# Mutating a minibinder against a bacterial acyl-CoA thioester hydrolase

The target was a bacterial acyl-CoA thioester hydrolase, a type of enzyme that cleaves acyl groups from coenzyme A.

Target sequence: MSEYYHQVQYYETDRMQITHHSNYIRYMEEARTDFLDKIDWPFEKLEKSGITSPVASVNGKYLKPTTFPDKIRIETQVSEVGVAKLILKYQMFHNDELVFEGISEHGFLDANNRIINLKRKLPEFYKALQESQED

Starting binder, 63 residues: DPEDGLLARIPIRYRGRNYMAYVFPDGDDYEVVVFPGPGETEPPSEAVSREVSRIALERYRAQ

Predicted complex (target, then binder):
Amino acid sequence: MSEYYHQVQYYETDRMQITHHSNYIRYMEEARTDFLDKIDWPFEKLEKSGITSPVASVNGKYLKPTTFPDKIRIETQVSEVGVAKLILKYQMFHNDELVFEGISEHGFLDANNRIINLKRKLPEFYKALQESQED
Amino acid sequence: DPEDGLLARIPIRYRGRNYMAYVFPDGDDYEVVVFPGPGETEPPSEAVSREVSRIALERYRAQ
């Protein structure tokens, strides 16, 4: 489980002064980026190896509204490490109250946009993801 | 390679949208990764991805 903090910005709120629902998808991406940084496999390292990681599926539940300048704590957990996919779960809290839950699934592509088997092509990354799941 | 490589790439149309399902070996079973197909811009929900995966495996096993 990894922790990331995002402070809601004024421009992220709508006319009702609540965080627009689309921003929670962006917060998941920020948390995923931070998670990968913390396991020493930042996107820059993956991209240097010719690998990109697109979103295969995404889902979210909007449980409570947030607003500027709420500080959102995002807990990211590895839910599944497959041979060719990564599934992350996200729980987002404001003042220890759960405000959003999300799941994202990611595949991995090489420089020719072909999907790759992580276990075979990037065994050290695959192992790092598995070790993070066991934490 | 049948142990670690891509076994099949299966285009699937589901509820008016196109998907591409990729089937990999996973021990004695299979793992499926589903992406939006050509011309689609939105990723599927988890529920849609799961159903497309089920259809893909059904077609793969029927071959």
């Amino acid at each position: 489980m990894s922790e990331y903090y995002h402070q809601v910005q004024y421009y992220e709120t709508d006319r009702m002064q609540i965080t627009h629902h689309s921003n929670y998808i962006r917060y998941m991406e920020e948390a995923r980026t931070d998670f990968l940084d913390k396991i020493d496999w930042p996107f820059e390292k993956l991209e240097k190896s010719g690998i990109t990681s697109p979103v295969a599926s995404v889902n979210g539940k909007y449980l409570k509204p947030t607003t500027f300048p709420d500080k959102i704590r995002i807990e990211t957990q590895v839910s599944e490490v497959g041979v060719a996919k990564l599934i992350l779960k996200y729980q987002m809290f404001h003042n220890d109250e759960l405000v959003f839950e999300g799941i994202s699934e990611h595949g991995f592509l090489d420089a020719n946009n072909r999907i790759i088997n992580l276990k075979r092509k990037l065994p050290e990354f695959y192992k790092a993801l598995q070790e993070s799941q066991e934490d | 390679d049948p142990e670690d490589g891509l076994l099949a790439r299966i285009p699937i149309r589901y509820r008016g949208r196109n998907y591409m399902a990729y089937v990999f070996p996973d021990g004695d079973d299979y793992e499926v990764v589903v992406f939006p197909g050509p011309g689609e811009t939105e990723p599927p929900s988890e529920a849609v991805s799961r159903e497309v995966s089920r259809i893909a495996l059904e077609r793969y096993r029927a071959q």

The site spanned the target's strand at Ala56–Asn59 and loops around Pro54, Ala84 and Ile115. The binder covered it with two strands and nearby loops. All structures and binding effects described here were computed, not measured.

Mutations refer to the binder. Each variant was built on and compared with the reference, the best design up to that point.

## Asp1→Ser

Here Asp1→Ser kept predicted binding steady, so the reference stood. Asp1 had only grazed the target's Arg120, and serine made no persistent contact, suggesting little was at stake at this terminus.

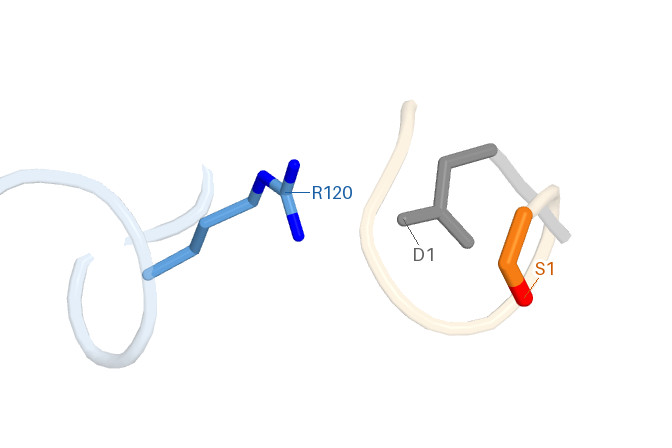
Asp1→Ser near Arg120, with the old side chain gray, the new one orange and target residues blue. Dashes in these pictures mark polar contacts in a single prediction; the text goes by what most predictions agree on, which may be fewer bonds.

## Glu46→Met

Glu46→Met made the binder a better predicted partner and became the reference. In the binder's helix, glutamate had merely brushed the target. Methionine packed against the target's Ile87 and Ile103, while its backbone hydrogen-bonded to Asn59. A flexible, nonpolar side chain probably suited those isoleucines better than a carboxylate.

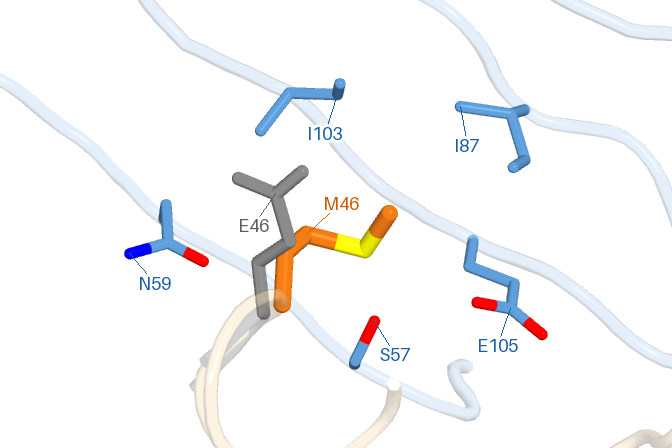
Glu46→Met with the target's Asn59, Ile87 and Ile103.

## Asp1→Gln + Asp4→Tyr

With Asp1→Gln + Asp4→Tyr, modelled association was disfavored, and the pair was dropped. Position 1 remained peripheral. Tyr4 hydrogen-bonded to the target's Asp110 and rested against Lys121, but gave up aspartate's salt bridge to that lysine. The bridge may have mattered more than relieving repulsion from Asp110.

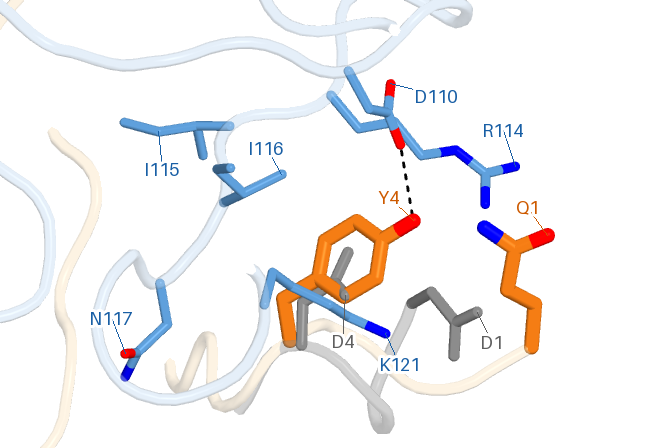
Asp1→Gln + Asp4→Tyr with the target's Asp110, Arg114 and Lys121.

## Pro44→Ser + Ser49→Asp

Pro44→Ser + Ser49→Asp sharply reduced predicted binding and was discarded. In the loop before the helix, Ser44 kept the backbone hydrogen bond to the target's Val58 and added bonds to Ala56, but lost proline's packing on Ser57. Asp49 brought negative charge beside the target's Glu105. Either a looser loop or repulsion could have been responsible.

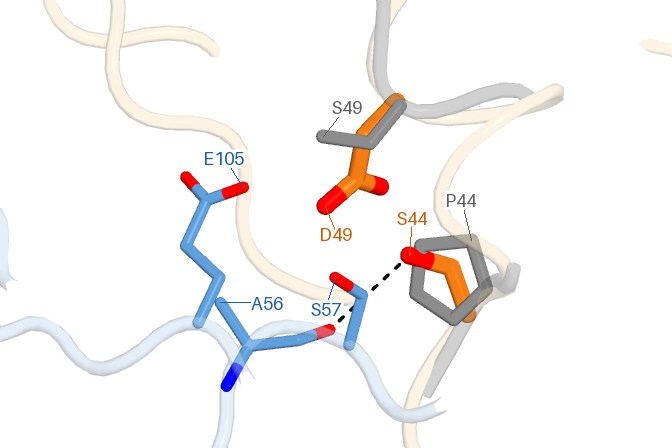
Pro44→Ser + Ser49→Asp with the target's Ala56, Ser57 and Glu105.

## Phe24→Leu + Met46→Phe

Here Phe24→Leu + Met46→Phe raised predicted binding, giving a new reference. In the second strand, Leu24 retained the target's Ala84, Ile115 and Asn117 but let go of Ile116. Phe46 covered the same isoleucines as methionine, and the binder's Ser49 gained a hydrogen bond to the target's Glu105. Neither mutation could be credited separately.

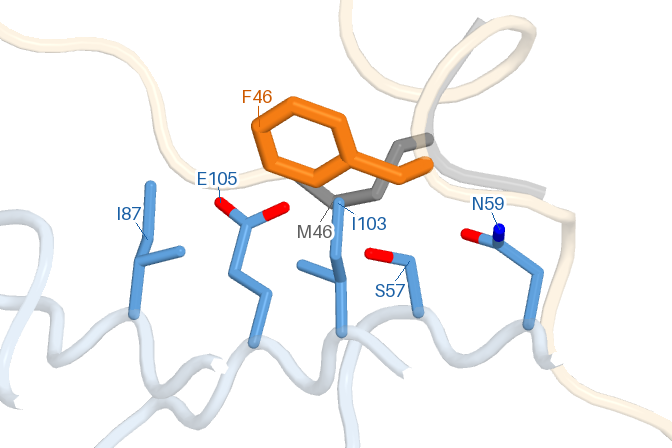
Met46→Phe with the target's Asn59, Ile87, Ile103 and Glu105.

## Phe35→Leu

Phe35→Leu left the binder roughly on par with the reference in the predictions, and was not adopted. From the third strand, leucine still reached the target's Pro54, Ala56 and Leu109, though not Gly107. This nonpolar patch apparently did not require an aromatic ring.

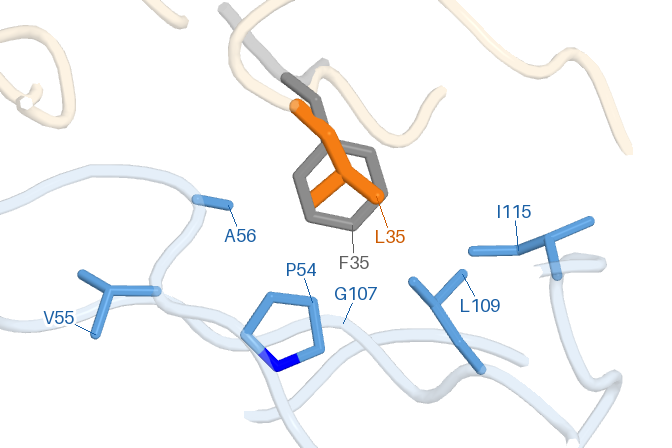
Phe35→Leu with the target's Pro54, Ala56, Gly107 and Leu109.

## Phe35→Trp + Phe46→Leu

For Phe35→Trp + Phe46→Leu, predicted association was strongly disfavored, and the reference stayed. Both phenylalanines had lain against nonpolar target residues, but this variant could not be placed reliably, so its contacts were unknown. Tryptophan may have been too bulky, though Leu46 could also have contributed.

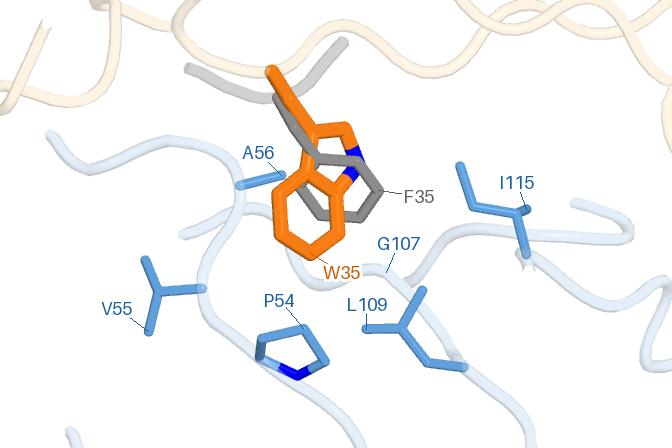
Phe35→Trp with the target's Pro54, Ala56 and Leu109.

## Asn18→Asp + Phe35→Leu + Ser45→Asp + Phe46→Met

Asn18→Asp + Phe35→Leu + Ser45→Asp + Phe46→Met boosted computed binding, and all four were carried forward. Position 18 stayed clear of the target, and position 45 still only skimmed its Ser57–Asn59 stretch. Leu35 again gave up the target's Gly107, and Met46 held Ile103 but not Ile87. The binder's Leu6 picked up the target's Ile115, but overall the contacts did not explain the gain.

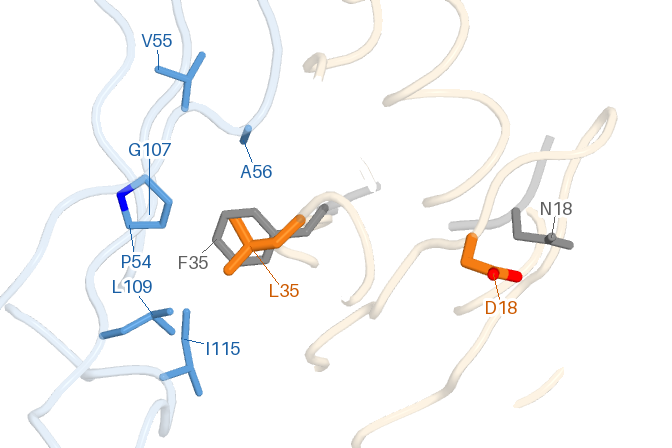
Asn18→Asp + Phe35→Leu, with the target's Pro54, Ala56 and Leu109.

## Tyr22→Asp + Val32→Glu + Asp45→Ile + Met46→Tyr

Here Tyr22→Asp + Val32→Glu + Asp45→Ile + Met46→Tyr lowered predicted binding and was set aside. Glu32 gained a backbone hydrogen bond to the target's Lys85, Ile45 packed against Asn59, and Tyr46 reached Ile87. However, Asp22 put a charge where an aromatic ring had met the target's Ile115, and the binder's Leu6 and Leu35 lost packing. Poorer nonpolar coverage may have outweighed the additions.

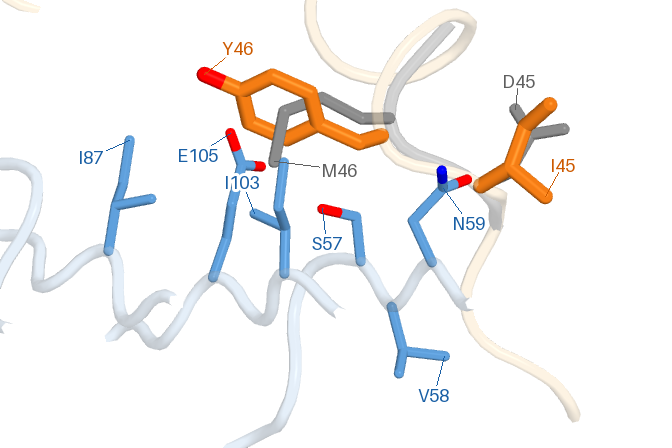
Asp45→Ile + Met46→Tyr with the target's Asn59, Ile87 and Ile103.

## Val48→Thr + Leu57→Arg

Val48→Thr + Leu57→Arg gave a binder predicted to match the reference, which stayed. Neither helix position engaged the target before or after, probably explaining why greater polarity was tolerated.

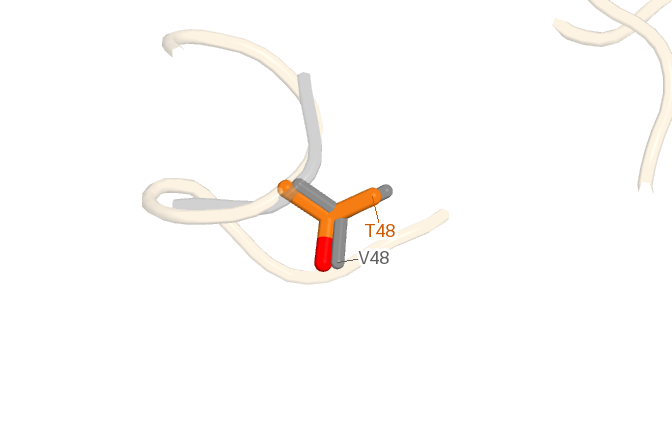
Val48→Thr, with no target residue near enough to draw.

## Arg54→Glu + Leu57→Arg

With Arg54→Glu + Leu57→Arg, modelled association was about equal, and the reference was again kept. These helix positions also remained off the interface. The binder's Glu3 and Asp4 lost salt bridges to the target's Arg114 and Lys121, so those bridges seemed dispensable here.

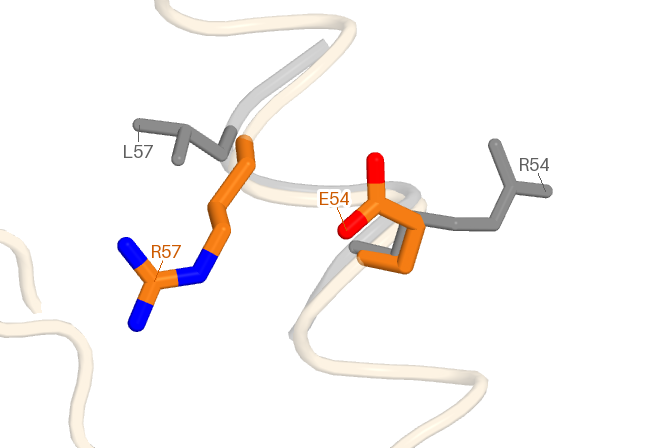
Arg54→Glu + Leu57→Arg, too far from the target for its residues to appear.

## Pro36→Ile + Pro44→Phe

Pro36→Ile + Pro44→Phe greatly reduced predicted binding and was rejected. Ile36 lost proline's light touch on the target's Val55 and Ala56. Phe44 kept the Ser57 and Val58 interactions and added Ala56, but the binder's Pro43 slipped off Val55. Because proline restricts the backbone, these replacements may have loosened the loop.

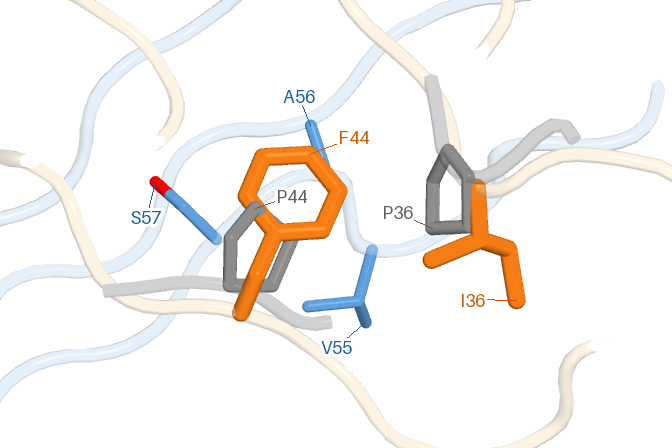
Pro36→Ile + Pro44→Phe with the target's Val55, Ala56 and Ser57.

## Leu24→Phe + Leu35→His

Here Leu24→Phe + Leu35→His lowered predicted binding substantially, leaving the reference in place. Phe24 extended its reach from the target's Ala84 to Val83 and Ile115, whereas His35 kept only Leu109, losing Pro54 and Ala56. A polar imidazole on that nonpolar patch was a plausible cause, though not tested alone.

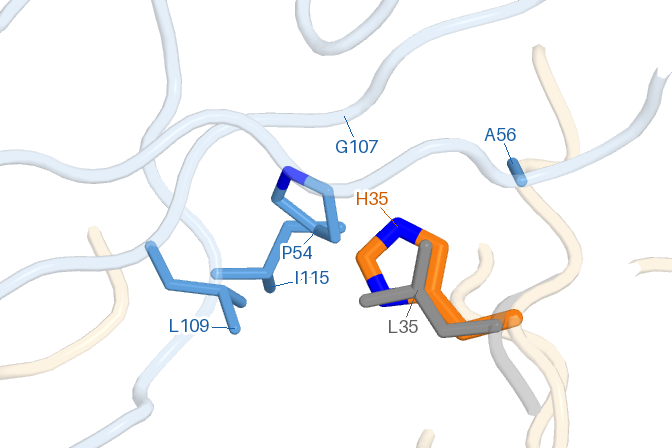
Leu35→His with the target's Pro54, Ala56 and Leu109.

## Leu24→Phe + Pro44→Ala + Asp45→Gln + Met46→Lys

Leu24→Phe + Pro44→Ala + Asp45→Gln + Met46→Lys made the binder far inferior in the predictions and was not kept. Phe24 again spread further, and Gln45 remained marginal. Ala44 formed backbone hydrogen bonds but lost packing on the target's Ser57, while Lys46 left Ile103 and leaned on Asn59. Losing the proline and charging a hydrophobic contact could both have hurt.

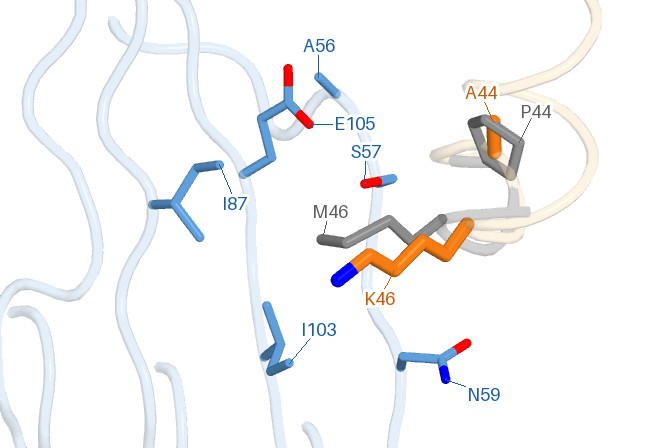
Pro44→Ala + Met46→Lys with the target's Ser57, Asn59 and Ile103.

## Leu35→Phe + Asp45→Asn

For Leu35→Phe + Asp45→Asn, predicted association was disfavored, so the reference held. Phe35 regained the target's Gly107 and Asn45 stayed peripheral, while the binder's Glu3 and Leu6 lost their partners. The earlier neutral swap at position 35 hinted that Asp45's charge mattered, but its slight contacts offered no explanation.

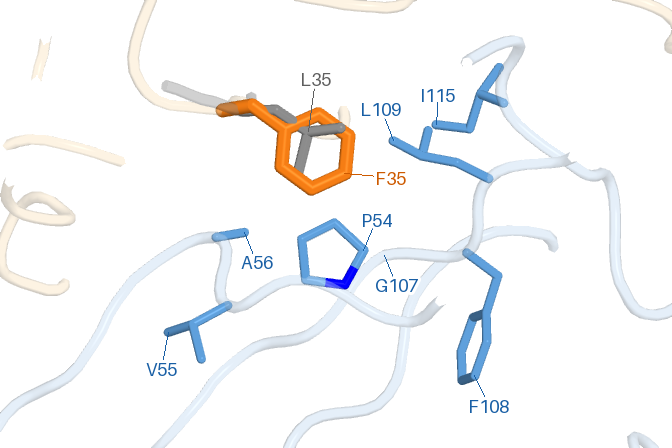
Leu35→Phe with the target's Pro54, Ala56, Gly107 and Leu109.

## Leu6→Gly + Tyr22→Phe + Glu31→Gln + Leu35→His

Leu6→Gly + Tyr22→Phe + Glu31→Gln + Leu35→His steeply reduced computed binding and was discarded. Gly6 lost the target's Ile115, which Phe22 still touched. Gln31 preserved the grip on the target's Gly82–Lys85 loop and removed a like charge near Glu80. His35 reached Gly107 but lost Leu109. Diminished hydrophobic packing at positions 6 and 35 was a likely cost.

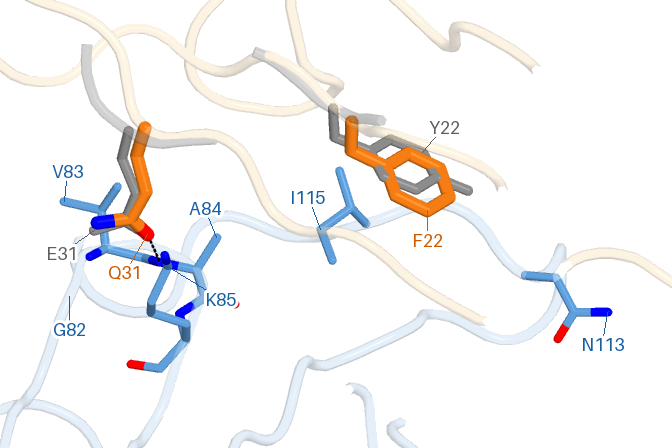
Tyr22→Phe + Glu31→Gln with the target's Gly82–Lys85 loop and Ile115.

## The resulting design

The best design carried Asn18→Asp + Phe24→Leu + Phe35→Leu + Ser45→Asp + Glu46→Met. It was predicted to bind far better than the start, with a confidently modelled interface.

Final sequence: DPEDGLLARIPIRYRGRDYMAYVLPDGDDYEVVVLPGPGETEPPDMAVSREVSRIALERYRAQ

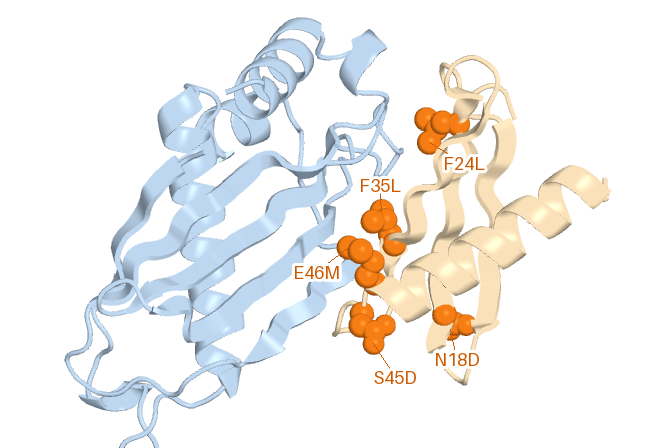
The final complex, with the target pale blue, the binder pale orange and mutated side chains as orange spheres.

## What this target wants

The predictions favored nonpolar side chains on the target's hydrophobic patches. Binder position 46 suited methionine or phenylalanine against Ile103, with Glu46→Met the only gain traced to a single mutation. Position 35 suited leucine or phenylalanine against Pro54, Ala56 and Leu109. The binder's Leu6, Tyr22, Leu24 and Val33 together covered the target's Ala84 and Ile115.

Around these, the favored design placed its Pro43 and Pro44 along the target's Val55–Val58, with backbone hydrogen bonds from positions 44 and 46 to Val58 and Asn59. Its Glu31 bonded to the backbone of the target's Val83 and Ala84, and its Glu3 and Asp4 faced Arg114, Arg120 and Lys121, though those salt bridges came and went. Binder positions 1, 48, 54 and 57 tolerated the changes tried.

The predictions argued against replacing Pro44, putting histidine or tryptophan at 35, charging position 46, or placing an acid beside the target's Glu105, although most of this evidence came from combined mutations. Additional contacts alone did not reliably improve predicted binding.